# Side-chain replacements in a minibinder against a DUF4440 protein

The target was a DUF4440 domain-containing protein from Actinomycetes.

Target sequence: MNAHDTETEPFAGLHAHLAAYVTAFNAGDAQAVDQVYEEASVVVPSPGVPMTGPARAAATAHLLSWGLPIEAALRHVYVCGDIALLIVDWAIRGTAPDGTAVDLSGTSTDVVRQGPDGRWCYVIDNPFGTAMPESGAG

Starting binder sequence: SKPMYLNQYDLDAIMMLGGVLAELPDDVDVNDITLEYIKDVLRKNGMEESEVDALAERTYEIYEMTVKNR

This is the structural model for those sequences.
Amino acid sequence: MNAHDTETEPFAGLHAHLAAYVTAFNAGDAQAVDQVYEEASVVVPSPGVPMTGPARAAATAHLLSWGLPIEAALRHVYVCGDIALLIVDWAIRGTAPDGTAVDLSGTSTDVVRQGPDGRWCYVIDNPFGTAMPESGAG
Amino acid sequence: SKPMYLNQYDLDAIMMLGGVLAELPDDVDVNDITLEYIKDVLRKNGMEESEVDALAERTYEIYEMTVKNR
Repeated sequence: MNAHDTETEPFAGLHAHLAAYVTAFNAGDAQAVDQVYEEASVVVPSPGVPMTGPARAAATAHLLSWGLPIEAALRHVYVCGDIALLIVDWAIRGTAPDGTAVDLSGTSTDVVRQGPDGRWCYVIDNPFGTAMPESGAG
Repeated sequence: SKPMYLNQYDLDAIMMLGGVLAELPDDVDVNDITLEYIKDVLRKNGMEESEVDALAERTYEIYEMTVKNR
């Protein structure tokens, strides 16, 4: 076991990554949110439906435009080198300005990668994790 | 005036609408988006035909609620 802060360093950076995402999300700052994703990252807003590139960025920005807060709690972290798997319990709840009630929640399975600057960024943002679609069309 | 609520199974339609809006040509009014246009966007982006109709319909409903004539 390395006696340096090496083991603490990956976990601190991973908590910082999630905190940066939540802070930017709750500020409605789409550019700041985009900074925690790799350029080629993918988001999977439902099982089997990946989005990448400009579409991923536009999808995230649109979600943020709803002005609803996210809560997120890091349940588990598994680190292998510069790759980590995050298990995150998340919820977006509130009432949009037009009166629409919103209650989105789930447990994500996310892959993040550490870049040359030491920051962790999403490679795969998978909000559903292993959950089945509501209709059960598996 | 209709009550509306959304849950986690609407996340894909919410996010897909963002992608649809971003692909909208400059000469098309955002109020003129049709269900068939949304289906075409999904197909162009490789969505399996078996999933296109249901996702497009939900995306169109979200569009009508949150974007159209807003």

Every structure and binding outcome here was computed, and none was measured.

## Trial 1: Leu21Gln

The starting design served as the first template. Leu21Gln replaced a leucine in the binder's first helix that only grazed target His62. The variant was predicted to bind more loosely than the template. Glutamine grazed the same histidine, so the contacts did not explain the loss.

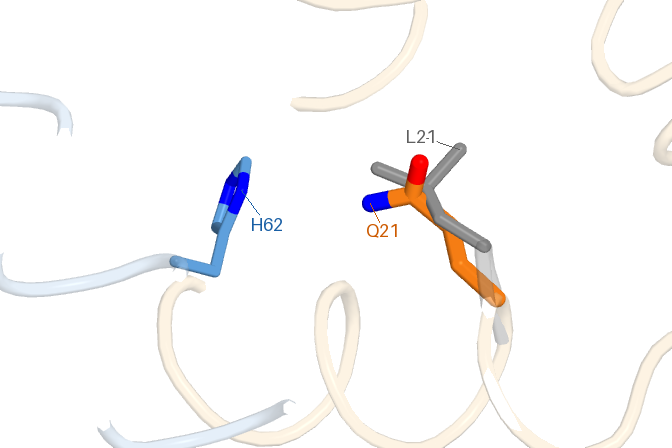
Leu21Gln beside target His62, with the old side chain gray, the new one orange and the target residue blue. Only one of the repeated predictions is pictured each time, with dashes for its possible hydrogen bonds; the discussion ignores those that don't recur across predictions.

## Trial 2: Ile14Trp

Ile14Trp enlarged a first-helix residue that rested against target Leu63 and Trp66. Modeling suggested that the binder lost much of its affinity. No reliable bound arrangement emerged, perhaps because the indole was too bulky for this hydrophobic patch.

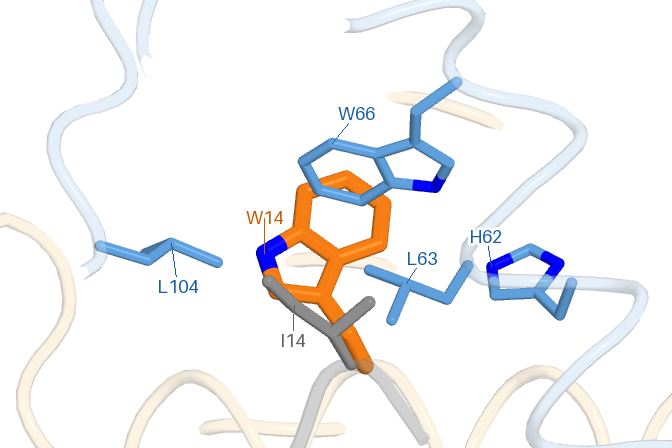
Ile14Trp overlaid on the template's pose, with target His62, Leu63, Trp66 and Leu104.

## Trial 3: Met15Trp

Met15Trp changed the next binder residue, which lay against target Val43, Pro45 and Ala59. With tryptophan there, engagement was expected to be severely impaired. The binder could not be placed with confidence. A rigid double ring probably could not follow the contours that flexible methionine fitted.

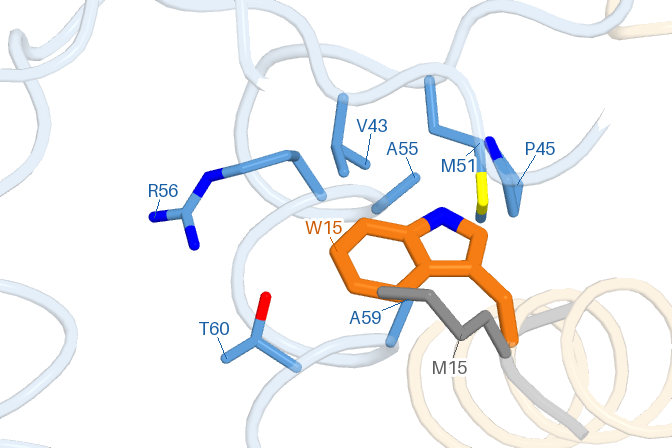
Met15Trp overlaid on the template's pose, with target residues including Val43, Pro45, Met51 and Ala59.

## Trial 4: Tyr5Asn

Tyr5Asn altered the binder's strand, where tyrosine only brushed target Thr100 and Ala101. Predicted binding was far looser than the template's. Asparagine still brushed Ala101, but among other shifts, binder Met4 lost its packing against target Thr100 and its backbone hydrogen bond to Ala101. Asparagine favors strands less than tyrosine does, which may have unsettled the pairing.

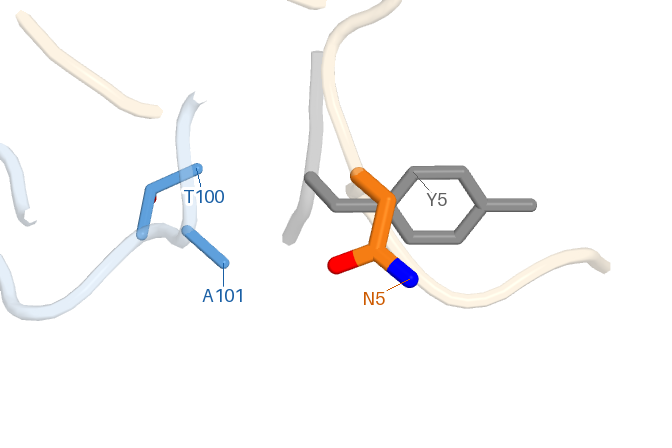
Tyr5Asn with target Thr100 and Ala101.

## Trial 5: Leu17Tyr

Leu17Tyr put an aromatic ring in the first helix, where leucine leaned on target His62. The modeling pointed to a large loss of affinity. There was no trustworthy pose to inspect, though the longer, stiffer side chain may have crowded the histidine.

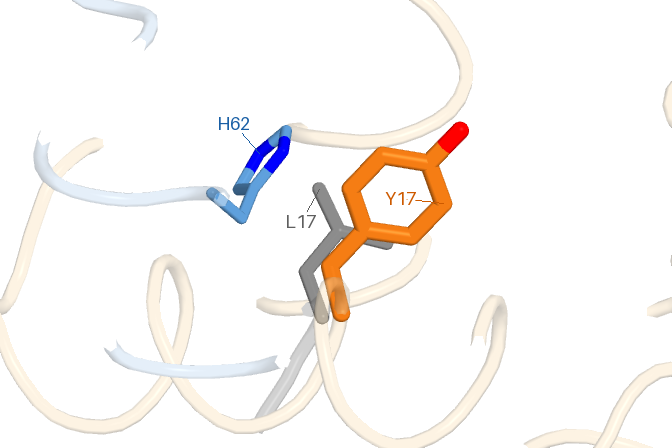
Leu17Tyr with target His62.

## Trial 6: Asn7Pro

Asn7Pro changed the link between the binder's strand and first helix, which lightly touched target Asp103 and Leu104. Engagement was predicted to suffer badly. The complex could not be modeled reliably. Proline restricts the backbone and removes its amide hydrogen, so it may have kept strand and helix from seating together.

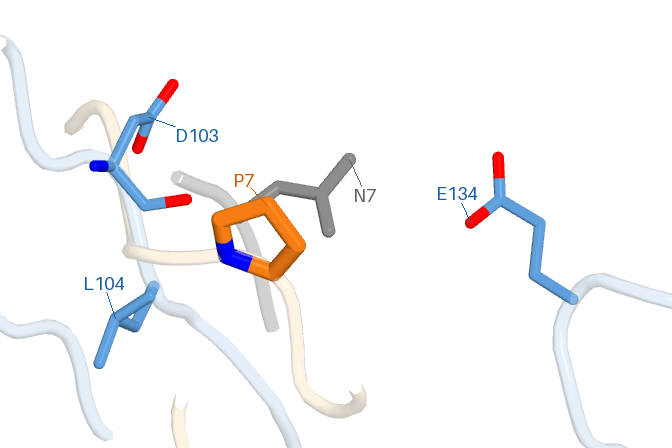
Asn7Pro overlaid on the template's pose, with target Asp103, Leu104 and Glu134.

## Trial 7: Tyr5His

Tyr5His put a smaller, more polar ring at the strand position that skimmed target Thr100 and Ala101. Computed binding was much looser than the template's. Histidine made no consistent target contact, while binder Leu11 picked up target Phe128. These small shifts did not account for the loss; tyrosine may have supported the binder's own structure.

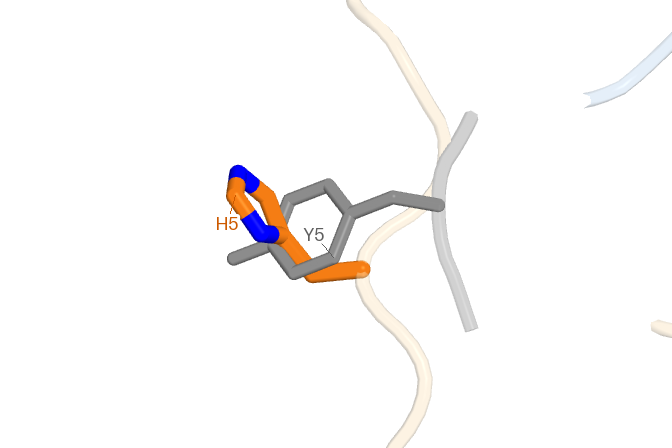
Tyr5His with the template overlaid on the new pose and no target residue near enough to draw.

## Trial 8: Gly19Val

Gly19Val added a side chain where the first helix just skirted target Ala55, Ala58 and Ala59. Modeling suggested a large gain in affinity, and this variant became the template. Valine packed against target Ala55, while binder Ile14 gained target Leu104 and binder Met15 gained target Met51. A compact hydrophobic group probably filled space left by glycine, and may also have steadied the helix.

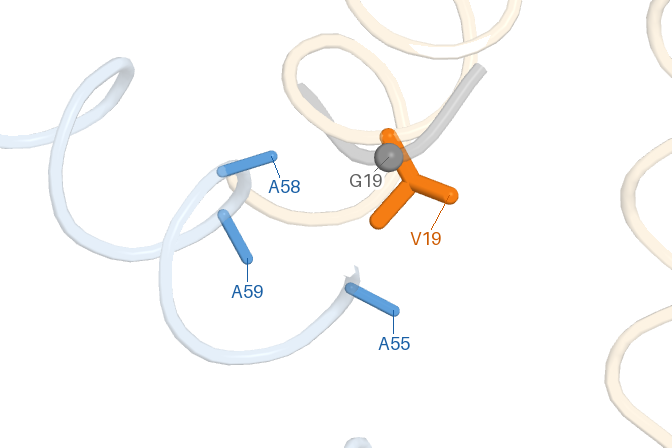
Gly19Val with target Ala55, Ala58 and Ala59.

## Trial 9: Met15Gln

Met15Gln replaced a methionine now surrounded by target Val43, Pro45, Met51, Ala59 and Leu63. With glutamine there, engagement was expected to be greatly impaired. No dependable pose resulted. Glutamine has roughly methionine's reach, so the likely problem was burying a polar amide among nonpolar groups.

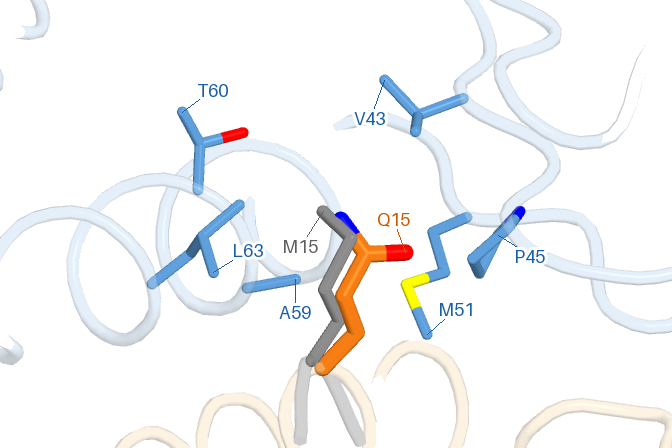
Met15Gln overlaid on the template's pose, with target residues including Val43, Pro45, Met51 and Leu63.

## Trial 10: Asn45Ala

Asn45Ala trimmed a residue in the binder's second helix that scarcely reached target Pro50 and Ala55. Predicted binding was on par with the template, which was kept. Alanine had no persistent target contact, although binder Met15 added target Thr60. The amide apparently contributed little at this peripheral position.

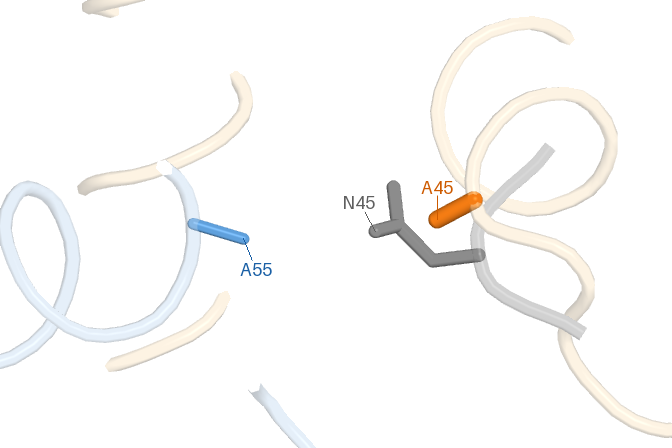
Asn45Ala with target Ala55.

## Trial 11: Asp12Gln

Asp12Gln lengthened and neutralized a first-helix residue that sat against target Pro45 and Ser46 and hydrogen-bonded to the serine. The binder lost affinity in the model. Glutamine kept a hydrogen bond to Ser46 and reached target Pro47 and Phe128. Despite some gains elsewhere, binder Leu11 lost target Pro45 and Leu63, and binder Tyr9 lost target Phe128. The longer side chain may have displaced more useful packing.

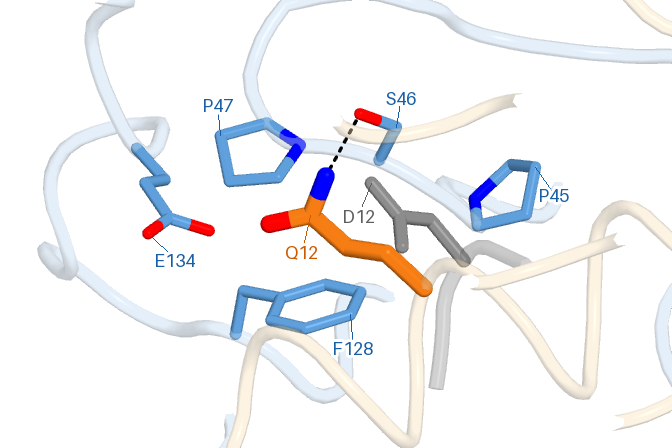
Asp12Gln with target Pro45, Ser46, Pro47, Phe128 and Glu134.

## Trial 12: Ile62Phe

Ile62Phe enlarged a third-helix residue that rested on target Trp66. Engagement was predicted to be impaired. Phenylalanine still met Trp66, but binder Leu6 traded target Trp66 and Thr100 for Val102 and Leu104, and binder Tyr5 lost target Ala101. The ring seemed to fit at the expense of the strand's position.

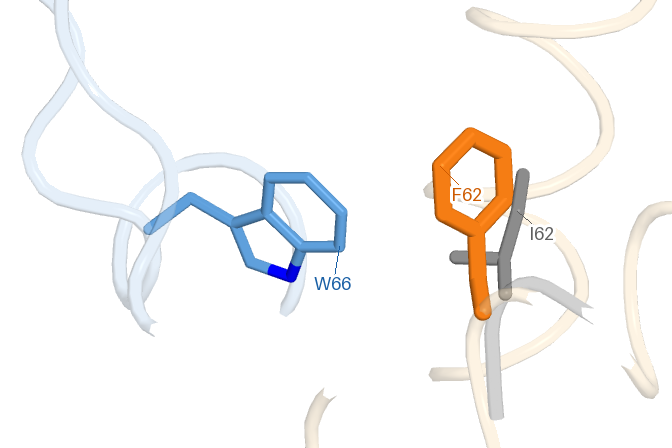
Ile62Phe with target Trp66.

## Trial 13: Leu11Val

Leu11Val shortened a first-helix side chain nestled among target Pro45, Leu63, Trp90 and Pro127. The variant was computed to bind far more loosely than the template. Valine gave up all four partners and met target Leu104 and Phe128 instead. It was probably too short to fill the hydrophobic pocket that leucine occupied.

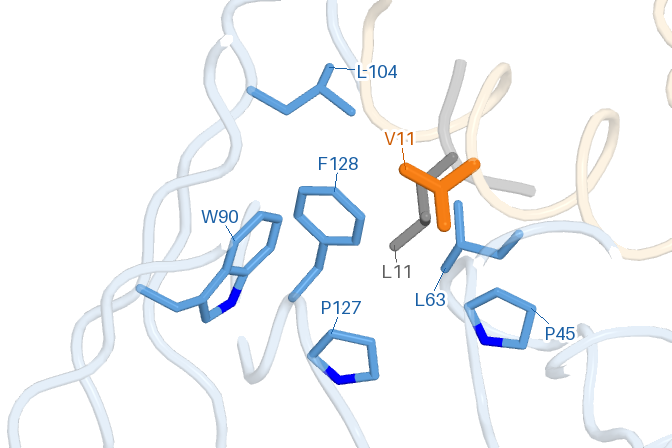
Leu11Val with target Pro45, Leu63, Trp90, Leu104, Pro127 and Phe128.

## Trial 14: Asp12Ala

Asp12Ala removed the carboxylate beside target Pro45 and Ser46. Modeling suggested that the binder retained its affinity, and the template stayed unchanged. Alanine kept the Pro45 contact but lost both packing and hydrogen bonding with Ser46. That bond evidently offered little net benefit, perhaps because it barely repaid the cost of taking water away from aspartate.

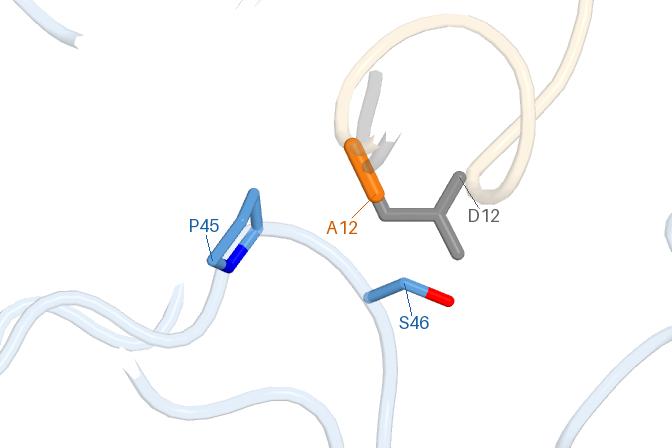
Asp12Ala with target Pro45 and Ser46.

## Trial 15: Ile14Thr

Ile14Thr put a smaller, polar residue where isoleucine now contacted target Trp66 and Leu104. Engagement was expected to weaken sharply. Threonine touched target Leu63 and Trp66, while binder Leu6 lost target Thr100 and binder Tyr9 lost target Phe128. Taken with the tryptophan result, this suggested a need for a nonpolar side chain of intermediate size.

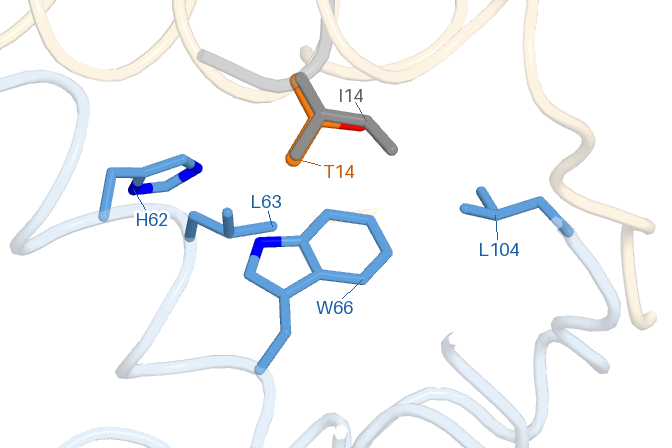
Ile14Thr with target His62, Leu63, Trp66 and Leu104.

## Trial 16: Met15Ile

Met15Ile introduced a branched side chain where methionine lay among target Val43, Pro45, Met51, Ala59 and Leu63. Predicted binding was far looser than the template's. The binder's placement was uncertain. Since isoleucine is also hydrophobic, the site appeared to need methionine's slender, flexible shape as well as its nonpolar character.

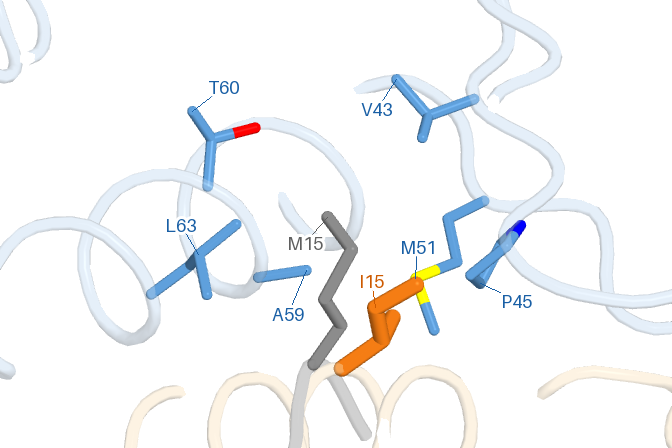
Met15Ile overlaid on the template's pose, with target residues including Val43, Pro45, Met51 and Ala59.

## Trial 17: Asp12Pro

Asp12Pro replaced the aspartate that touched target Pro45 and hydrogen-bonded to Ser46. Modeling indicated that the binder gained affinity, and the variant became the template. Proline packed against both residues without the hydrogen bond, and binder Val19 gained target Ala59. That extra contact had also appeared with alanine, so the benefit more likely came from the compact ring fitting the target loop or stiffening the binder's backbone.

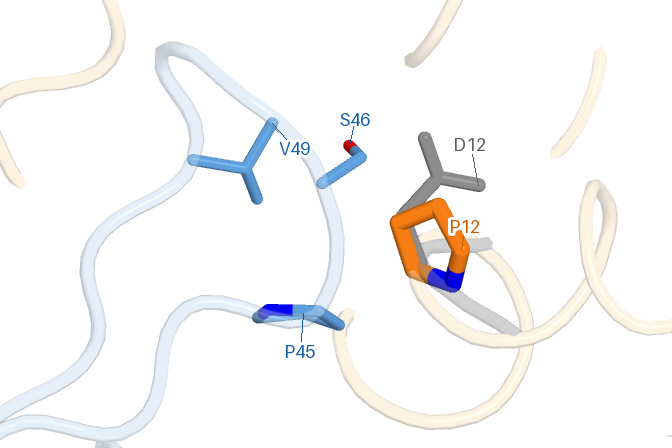
Asp12Pro with target Pro45, Ser46 and Val49.

## Trial 18: Leu6Trp

Leu6Trp enlarged a strand residue that contacted target Trp66 and Thr100 and made backbone hydrogen bonds with target Ala101 and Asp103. Engagement was predicted to be impaired, so leucine stayed. Tryptophan preserved all these interactions and added target Val102. The contacts did not explain the decline, though accommodating the indole may have introduced strain.

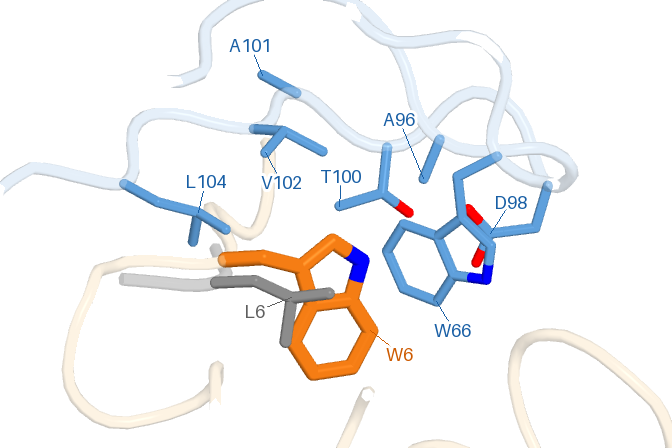
Leu6Trp with target residues including Trp66, Thr100, Ala101 and Val102.

## What the predictions favored

The best design carried Gly19Val and Asp12Pro. It was predicted to bind far better than the starting design, with a confidently modeled interface.

Final binder sequence: SKPMYLNQYDLPAIMMLGVVLAELPDDVDVNDITLEYIKDVLRKNGMEESEVDALAERTYEIYEMTVKNR

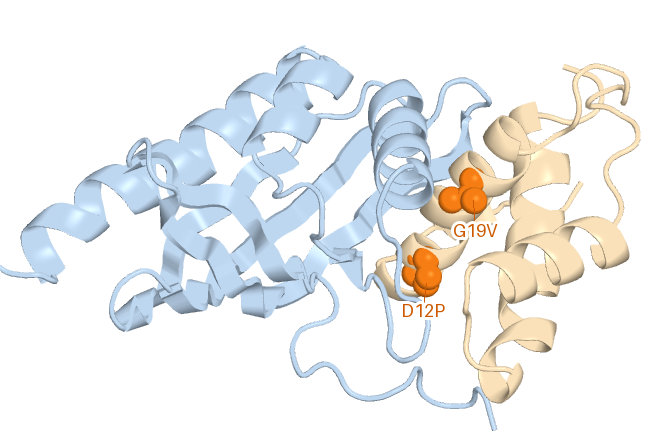
The final complex, with the target pale blue, the binder pale orange and the side chains from Asp12Pro and Gly19Val as orange spheres.

The predictions favored a closely fitted hydrophobic face on the binder's first helix. Leu11 supplied the reach for the pocket at target Trp90, Ile14 a medium nonpolar group against target Trp66, and Met15 a flexible chain among target Pro45, Met51 and Ala59. Binder Leu17 suited target His62 better than tyrosine did. Compact residues completed this face, with Val19 against the target's alanines and Pro12 against its Pro45–Ser46 loop, where a side-chain hydrogen bond appeared dispensable.

Beside the helix, the models favored a strand paired through binder Leu6 with target Ala101 and Asp103, keeping binder Tyr5 and Asn7 on either side despite their modest contacts. They argued against larger aromatics at binder positions 6, 14, 15, 17 and 62, polar replacements at 14, 15 and 21, shorter β-branched residues at 11 and 15, glutamine at 12 and proline at 7.